Designing a minibinder against a Halorhodospira thioesterase superfamily protein

A tyrosine on a β-strand stands out at this site on the target, a thioesterase superfamily protein from Halorhodospira. Both a strand and a helix of the 90-residue starting minibinder rest against it. Every structure and binding effect described here is computed, not measured.

Target sequence: MAELLEQVRAARAAGDYERLTDLVPYARLIGMRFEACPEGEGLCIRLPYRDDLIGRPGSGSLHGGLLGAFLEHGAIMQILWEGQSCYLPRIINFHVDYLRRGAQETTYAAVEIRRQGRRVANVHASAWQSDPKRPIAAARGHFLLTPPEGTD

Starting binder: GDYEFYGKSEITVNIRVPKEEAEEFAEKLEELAEEFNKEMAEEYGEDADPDSEFLKYSAELDENGEDVIFTITFIHGPLPVWLLIALLFQ

Predicted starting complex, target first:
């Protein structure tokens, strides 16, 4: 945990976005890639297409669970990247809207931290392929940034 | 360990399903809910209450009457979010 946070901070300081993919096993497993967002601060997130990302054989659509994982891990990495948390973010709640089918193309995501207090971050995310104004999925949620109280 | 904090997280998923496919989807979702609620009640329920709702859903037609929107909520403990969502897309 602390080691992951330190490694993310080191990658940010070095401008080494490719290193982020190697730090999170799920991001590496599904092939997520990270880069600087062109219009602002934060990460632009990609999921290059692979044949094993399709849901049902012959459907031509990305697996919905994979797309959900993409958004979830993108949100977590964005929170770590912005460098305000001392702990791995933990989901309090997470809402995903599946808006349209994902094609056999690279998928992009952007995550916005809407508010970040000491204990809780609120994030919004969207995923798209050809047009960021026509997302294929959108998510929002709240993440816990500190250990829960009363734990032994 | 003894992790007492809220232990619970809430995942809500909205899935749009063509009306002609909605009945089959609902049947699969009913089976999943029954299995999931049983498993979670045995593992995380205080009293193994058979009425515990760790997975619940509702369904509504969209504005055009063409699709059904399923709203599905998981209340869970240690399971990864992506795994829970993946169950819906089997």
């Amino acid at each position: 945990m602390a080691e992951l946070l330190e490694q993310v901070r080191a990658a940010r300081a070095a401008g080494d976005y490719e290193r982020l993919t190697d730090l999170v096993p799920y991001a590496r497993l599904i092939g997520m890639r990270f880069e600087a967002c062109p219009e602002g601060e934060g990460l632009c997130i990609r999921l290059p297409y692979r044949d094993d990302l399709i849901g049902r054989p012959g459907s031509g659509s990305l697996h919905g669970g994979l797309l959900g994982a993409f958004l979830e891990h993108g949100a977590i990495m964005q929170i770590l990247w912005e460098g305000q948390s001392c702990y791995l973010p933990r989901i309090i709640n997470f809402h995903v809207d599946y808006l349209r089918r994902g094609a056999q193309e690279t998928t992009y995501a952007a995550v916005e931290i809407r508010r970040q207090g000491r204990r809780v971050a609120n994030v919004h995310a969207s995923a798209w392929q050809s047009d960021p104004k026509r997302p294929i999925a959108a998510a929002r949620g709240h993440f816990l940034l500190t250990p829960p109280e009363g734990t032994d | 360990g003894d992790y007492e904090f809220y232990g619970k997280s809430e995942i809500t998923v909205n899935i749009r399903v063509p009306k002609e496919e909605a009945e089959e989807f609902a049947e699969k979702l009913e089976e999943l809910a029954e299995e999931f609620n049983k498993e979670m009640a045995e593992e995380y329920g205080e009293d193994a209450d058979p009425d515990s709702e760790f997975l619940k859903y509702s369904a509504e037609l969209d504005e055009n009457g063409e699709d059904v929107i399923f709203t599905i909520t998981f209340i869970h403990g240690p399971l990864p979010v992506w795994l829970l969502i993946a169950l819906l897309f089997q």

The binder's first strand pairs with the target backbone from Ile92 to that tyrosine, Tyr98, while its second helix lies across target Gly64, Gly68 and Ala69. Each mutant is made from and compared with the template, the best design so far.

1. What do Glu10Gln, Val13Leu and Leu87Lys do together? Prediction: Predicted affinity increases greatly, and this mutant becomes the template. In the binder's first strand, Gln10 keeps the backbone pairing and adds contact with target Asn93, while the longer Leu13 reaches target Val96 as well as Tyr98. Position 87, in the second helix, has no steady contact either way. Fuller strand packing may explain the gain, but the pose also shifts and no substitution is isolated.

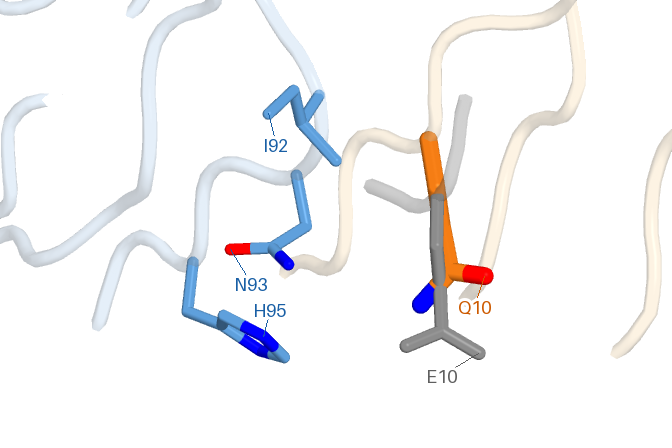
Glu10Gln, with the old side chain gray, the new one orange, and target Ile92, Asn93 and His95 blue. These views use one predicted model apiece and draw its polar contacts as dashes; only those that persist from model to model count as bonds in the text.

2. How does the first strand respond to Ser9Leu and Leu13Phe? Prediction: The pair is computed to be highly unfavorable. The binder can no longer be placed reliably. Leucine lacks the hydroxyl of Ser9, which hydrogen-bonds to the backbone of target Ile91, and a rigid ring at 13 may fit poorly against target Val96 and Tyr98.

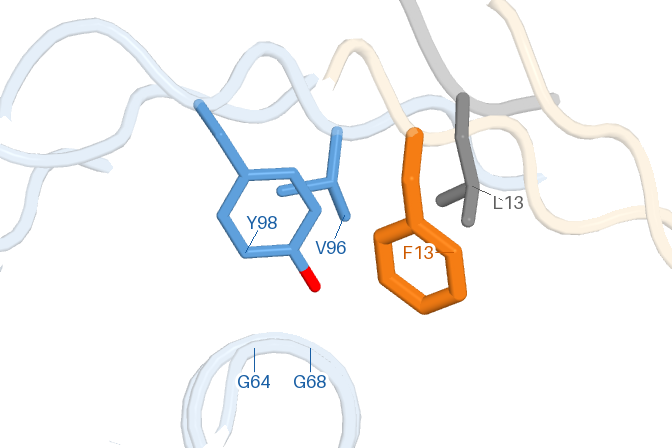
Leu13Phe beside target Gly64, Gly68, Val96 and Tyr98.

3. What follows from Phe74Val and Ile85Val? Prediction: Predicted binding is weaker. Position 74, in the third strand, makes no steady target contact, while helical Val85 gains contacts with target Gly64, Gly65 and Tyr98. However, the pose shifts and the first strand loses interactions with target Ile91 and Asn93, which may outweigh the gains.

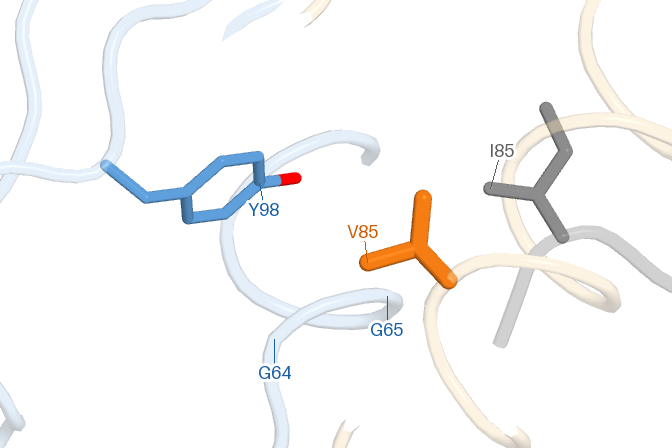
Ile85Val with target Gly64, Gly65 and Tyr98.

4. What about Ile11Val, Thr12Gln and Phe89His? Prediction: Predicted affinity decreases sharply. In the template, strand residues Ile11 and Thr12 touch target Ile91 and His95 respectively, and Phe89, in the second helix, lies against target His63, Gly64, Gly65 and Tyr98. A more polar ring may suit that patch poorly, but the mutant's placement is too uncertain to tell.

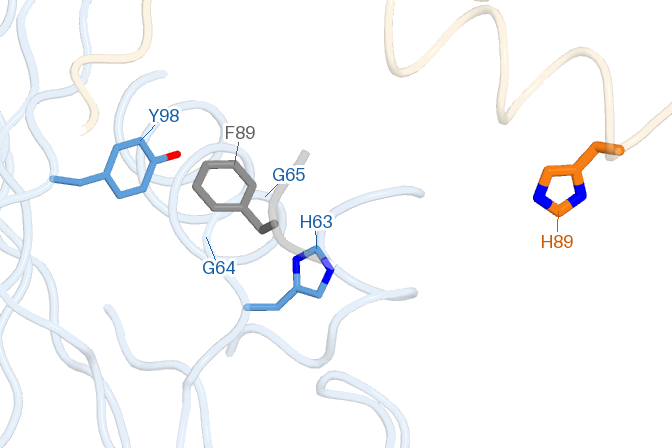
Phe89His, laid onto the template's pose, with target His63, Gly64, Gly65 and Tyr98.

5. How do the neighboring substitutions Phe89Leu and Gln90Arg fare? Prediction: Predicted binding is much weaker. Both original residues, where the second helix ends, contact target His63, and no dependable binding arrangement emerges without them. Losing the ring, adding a charge, or both could be responsible.

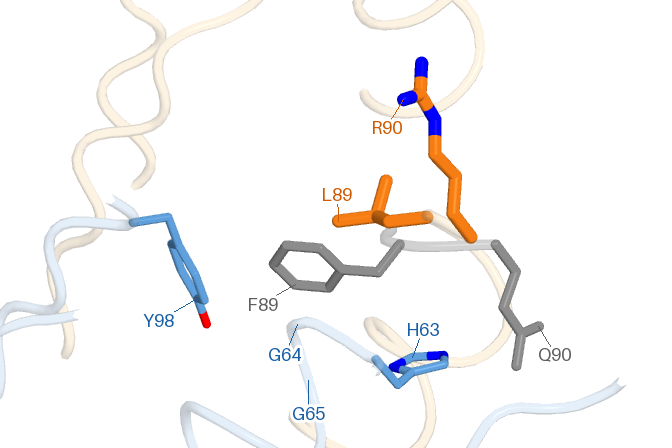
Phe89Leu and Gln90Arg, overlaid on the template's pose, near target His63, Gly64, Gly65 and Tyr98.

6. What happens with Tyr6Asn and Pro80Asp, both in loops? Prediction: The combination is computed to be favorable and becomes the template. Asn6 gives up tyrosine's glancing contacts with target Arg90 and Pro148, and binder Phe5 now settles against both. Unlike the proline, Asp80 hydrogen-bonds to target His73, although it sits near the like-charged target Glu72. Either new interaction could contribute.

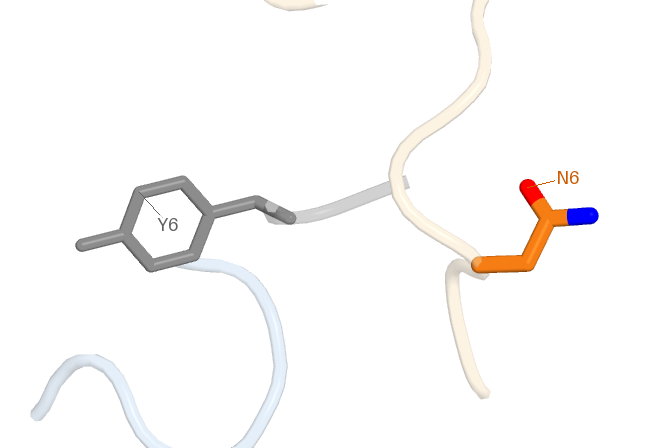
Tyr6Asn, with the old binder laid onto the new pose and no target residue close enough to draw.

7. What is the effect of Thr12Trp, Gly77Trp and Trp82Leu? Prediction: Predicted affinity decreases steeply. The mutant has no trustworthy placement. In the template's second helix, Trp82 covers target Gly68, Ala69 and Phe94 and hydrogen-bonds to target Glu72, which leucine's side chain cannot do. Added bulk at strand position 12 or loop position 77, near target His95 and Arg90 respectively, may also interfere.

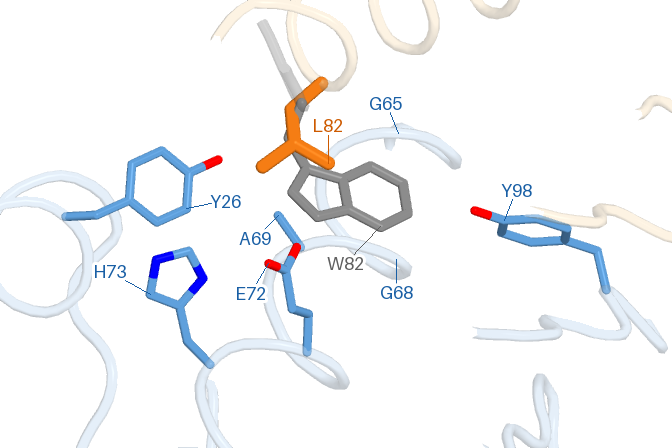
Trp82Leu among target Tyr26, Gly68, Ala69, Glu72 and His73.

8. Do Phe74Leu and Phe89Met make a difference? Prediction: They are computed to be strongly unfavorable. Binder position 74 still makes no steady contact. Met89 keeps target Gly64 and Tyr98 but loses His63 and Gly65, suggesting that a flexible chain covers this patch less well than a flat ring. Binder Asp80 also loses its hydrogen bond to target His73.

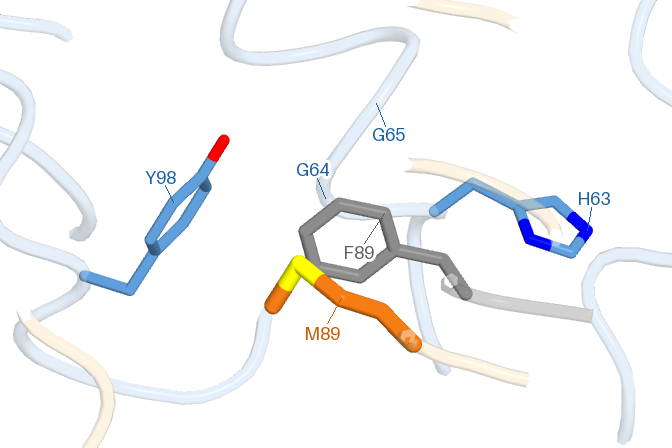
Phe89Met beside target His63, Gly64, Gly65 and Tyr98.

9. Where do Gln10Asp, Phe89Leu and Gln90Asn lead? Prediction: Predicted binding is far weaker. Asp10 loses contact with target Asn93 and backbone pairing with target Ile92. Leu89 retains only target Gly64 and Tyr98, and Asn90 merely brushes the target's His63 loop. The smaller side chains seem to loosen both the strand and the helix end.

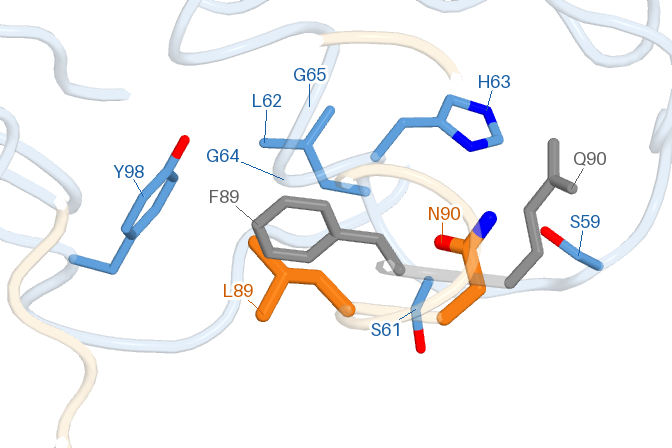
Phe89Leu and Gln90Asn with target Ser59, Ser61, Leu62, His63, Gly64 and Tyr98.

10. What if Tyr3Glu accompanies Phe89Leu? Prediction: There is a large decrease in predicted affinity. Tyr3, in the binder's opening loop, rests on target Val120 and Leu144, whereas Glu3 finds no steady partner, as might be expected of a charge facing nonpolar groups. Leu89 holds only target Gly64, so either substitution may be costly.

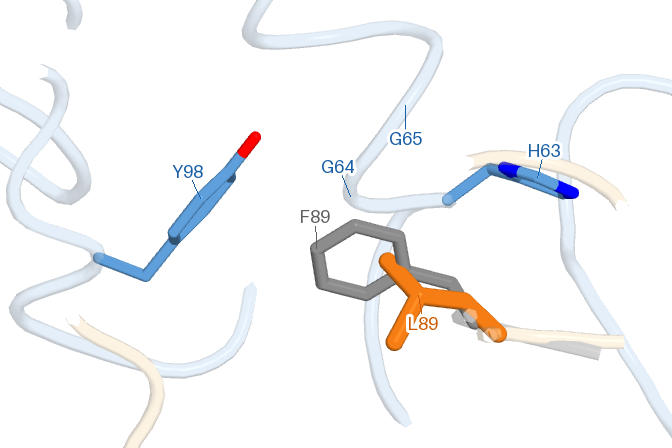
Phe89Leu near target His63, Gly64, Gly65 and Tyr98.

11. And if Phe5Leu accompanies Phe89Leu? Prediction: This pair is computed to be very unfavorable. Phe5, in the opening loop, spans target Arg90, Ile92, Leu144 and Pro148, of which Leu5 keeps just Ile92. Leu89 again holds only target Gly64. Leucine preserves hydrophobicity but apparently lacks the breadth of these rings.

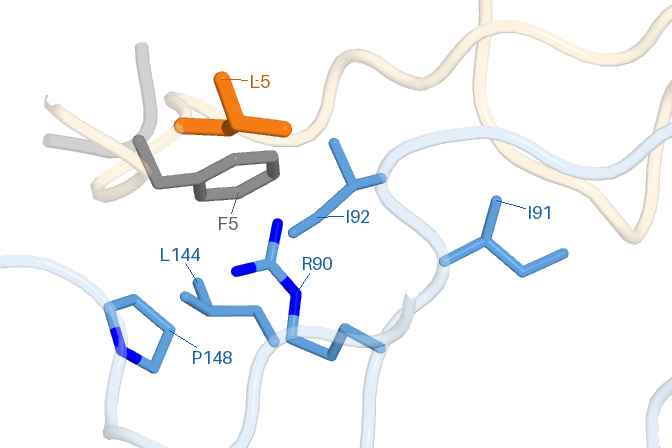
Phe5Leu with target Arg90, Ile91, Ile92, Leu144 and Pro148.

12. What comes of Arg16Pro, Ser52Glu and Ala86Gly? Prediction: Predicted binding is stronger, and all three pass into the template. Pro16, in the first strand, gains a contact with target Tyr98 that arginine lacks, while loop position 52 stays unengaged. In the second helix, Gly86 keeps the backbone hydrogen bond to target His63, and Trp82 regains contact with target Gly65. Closer packing may account for the gain, which comes even though binder Asp80 loses its bond to target His73.

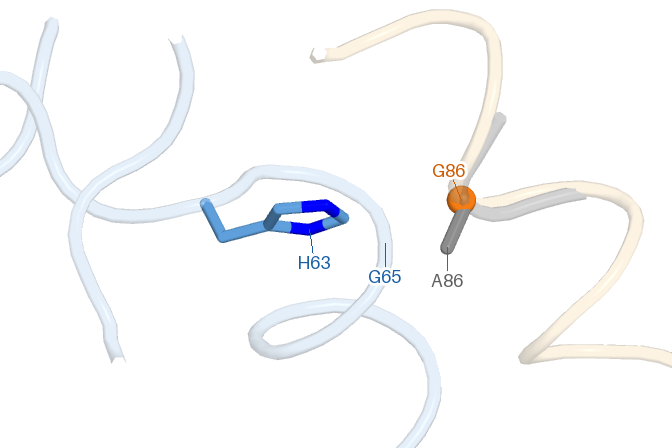
Ala86Gly beside target His63 and Gly65.

13. How do Thr12Arg, Glu21Arg and Phe89Ile compare? Prediction: Predicted affinity decreases. Arg12 preserves the backbone pairing and contact with target His95. In the first helix, Glu21Arg trades a salt bridge with target Arg101 for a position near the like-charged target Arg56. Ile89 keeps target Gly64 and Gly65 but loses His63 and Tyr98. Charge and packing are both plausible causes.

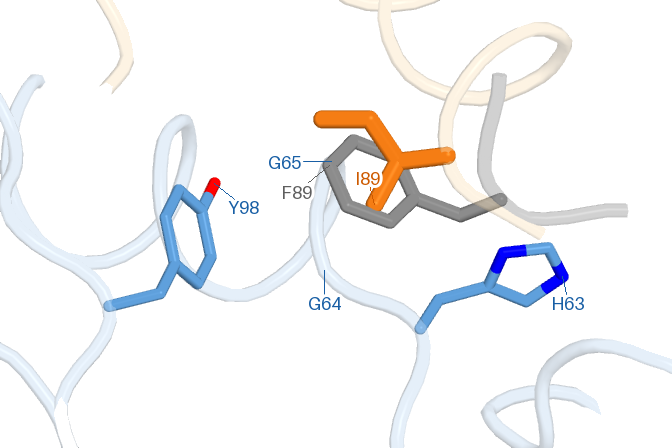
Phe89Ile with target His63, Gly64, Gly65 and Tyr98.

14. What do Glu21Pro, Asp80Thr and Phe89Tyr bring? Prediction: Much weaker binding is predicted. Pro21 forfeits the salt bridge to target Arg101 and may disturb its helix. Thr80 removes the like charge near target Glu72 but makes no steady contact. Tyr89, though aromatic, loses target His63 and Gly65, so even an added hydroxyl may be hard to accommodate.

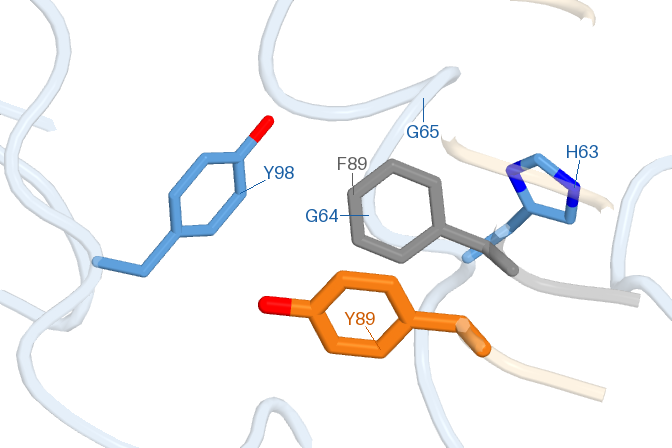
Phe89Tyr near target His63, Gly64, Gly65 and Tyr98.

15. What results from Leu13Tyr, Gly86Ser and Phe89Thr? Prediction: The set is computed to be highly unfavorable. Tyr13 still touches target Val96 and Tyr98. Ser86 hydrogen-bonds to the target backbone at Gly65 and Leu66, and Thr89 does so at Gly64. Yet the ring's packing is gone, the pose shifts, and binder Tyr3 and Phe5 lose contacts. The new polar bonds apparently cannot compensate.

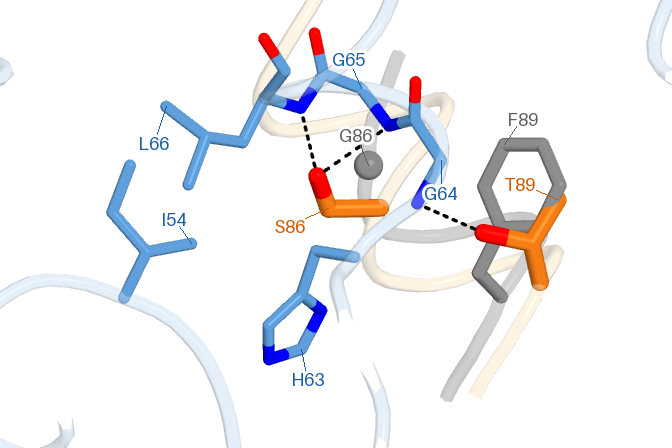
Phe89Thr and Gly86Ser, with the old binder laid onto the new pose, near target Ile54, His63, Gly64, Gly65 and Leu66.

16. How does the binder fare with Lys28Met and Trp82Leu? Prediction: Predicted affinity decreases greatly. Met28, in the first helix, removes a positive charge near target Arg56. Leu82 only grazes target Ala69 and Glu72, giving up tryptophan's broad packing and hydrogen bond. That loss probably outweighs any relief from repulsion.

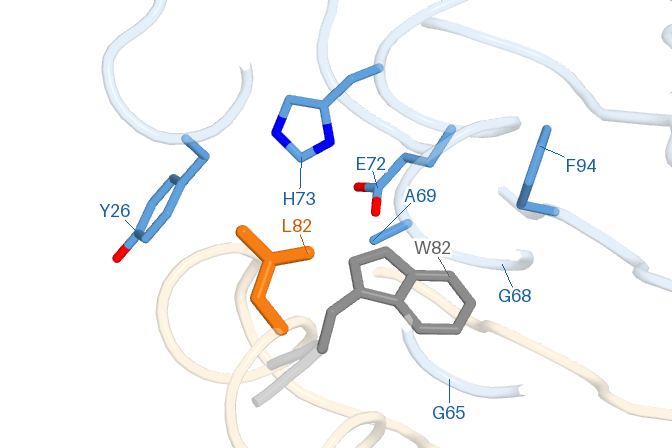
Trp82Leu with target Gly65, Gly68, Ala69, Glu72 and Phe94.

The best design is mutant 12, which carries Tyr6Asn, Glu10Gln, Val13Leu, Arg16Pro, Ser52Glu, Pro80Asp, Ala86Gly and Leu87Lys. Its predicted binding is far stronger than that of the starting binder, and its interface is modelled with confidence.

Final binder: GDYEFNGKSQITLNIPVPKEEAEEFAEKLEELAEEFNKEMAEEYGEDADPDEEFLKYSAELDENGEDVIFTITFIHGPLDVWLLIGKLFQ

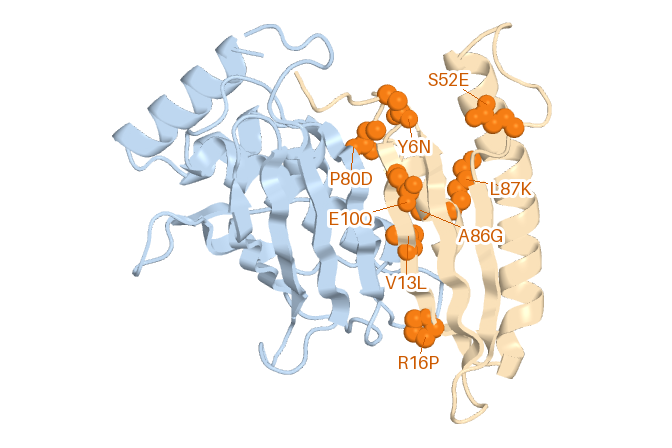
The final complex, with the target pale blue, the binder pale orange and side chains that differ from the start as orange spheres.

What does this target want from a binder? The predictions favor a strand whose positions 10, 12 and 14 pair with the target backbone from Ile92 to Tyr98. Along it, binder Ser9 supplies a small hydrogen-bonding group, Gln10 reaches target Asn93, and nonpolar Leu13 and Pro16 meet target Tyr98.

They also favor broad aromatic side chains over the target's glycine-rich helix: Trp82, which also bonds to target Glu72, and Phe89, with a small residue at 86 between them. Binder Tyr3 and Phe5 cover the nonpolar surface around target Ile92 and Leu144, and an acidic residue at 21 complements target Arg101.

The predictions argue against shrinking these rings, replacing Phe89 even with another aromatic residue, putting a ring at 13, or giving up the negative charge at 21. Since every mutant combines substitutions, each preference remains an inference, best supported at binder positions 82 and 89.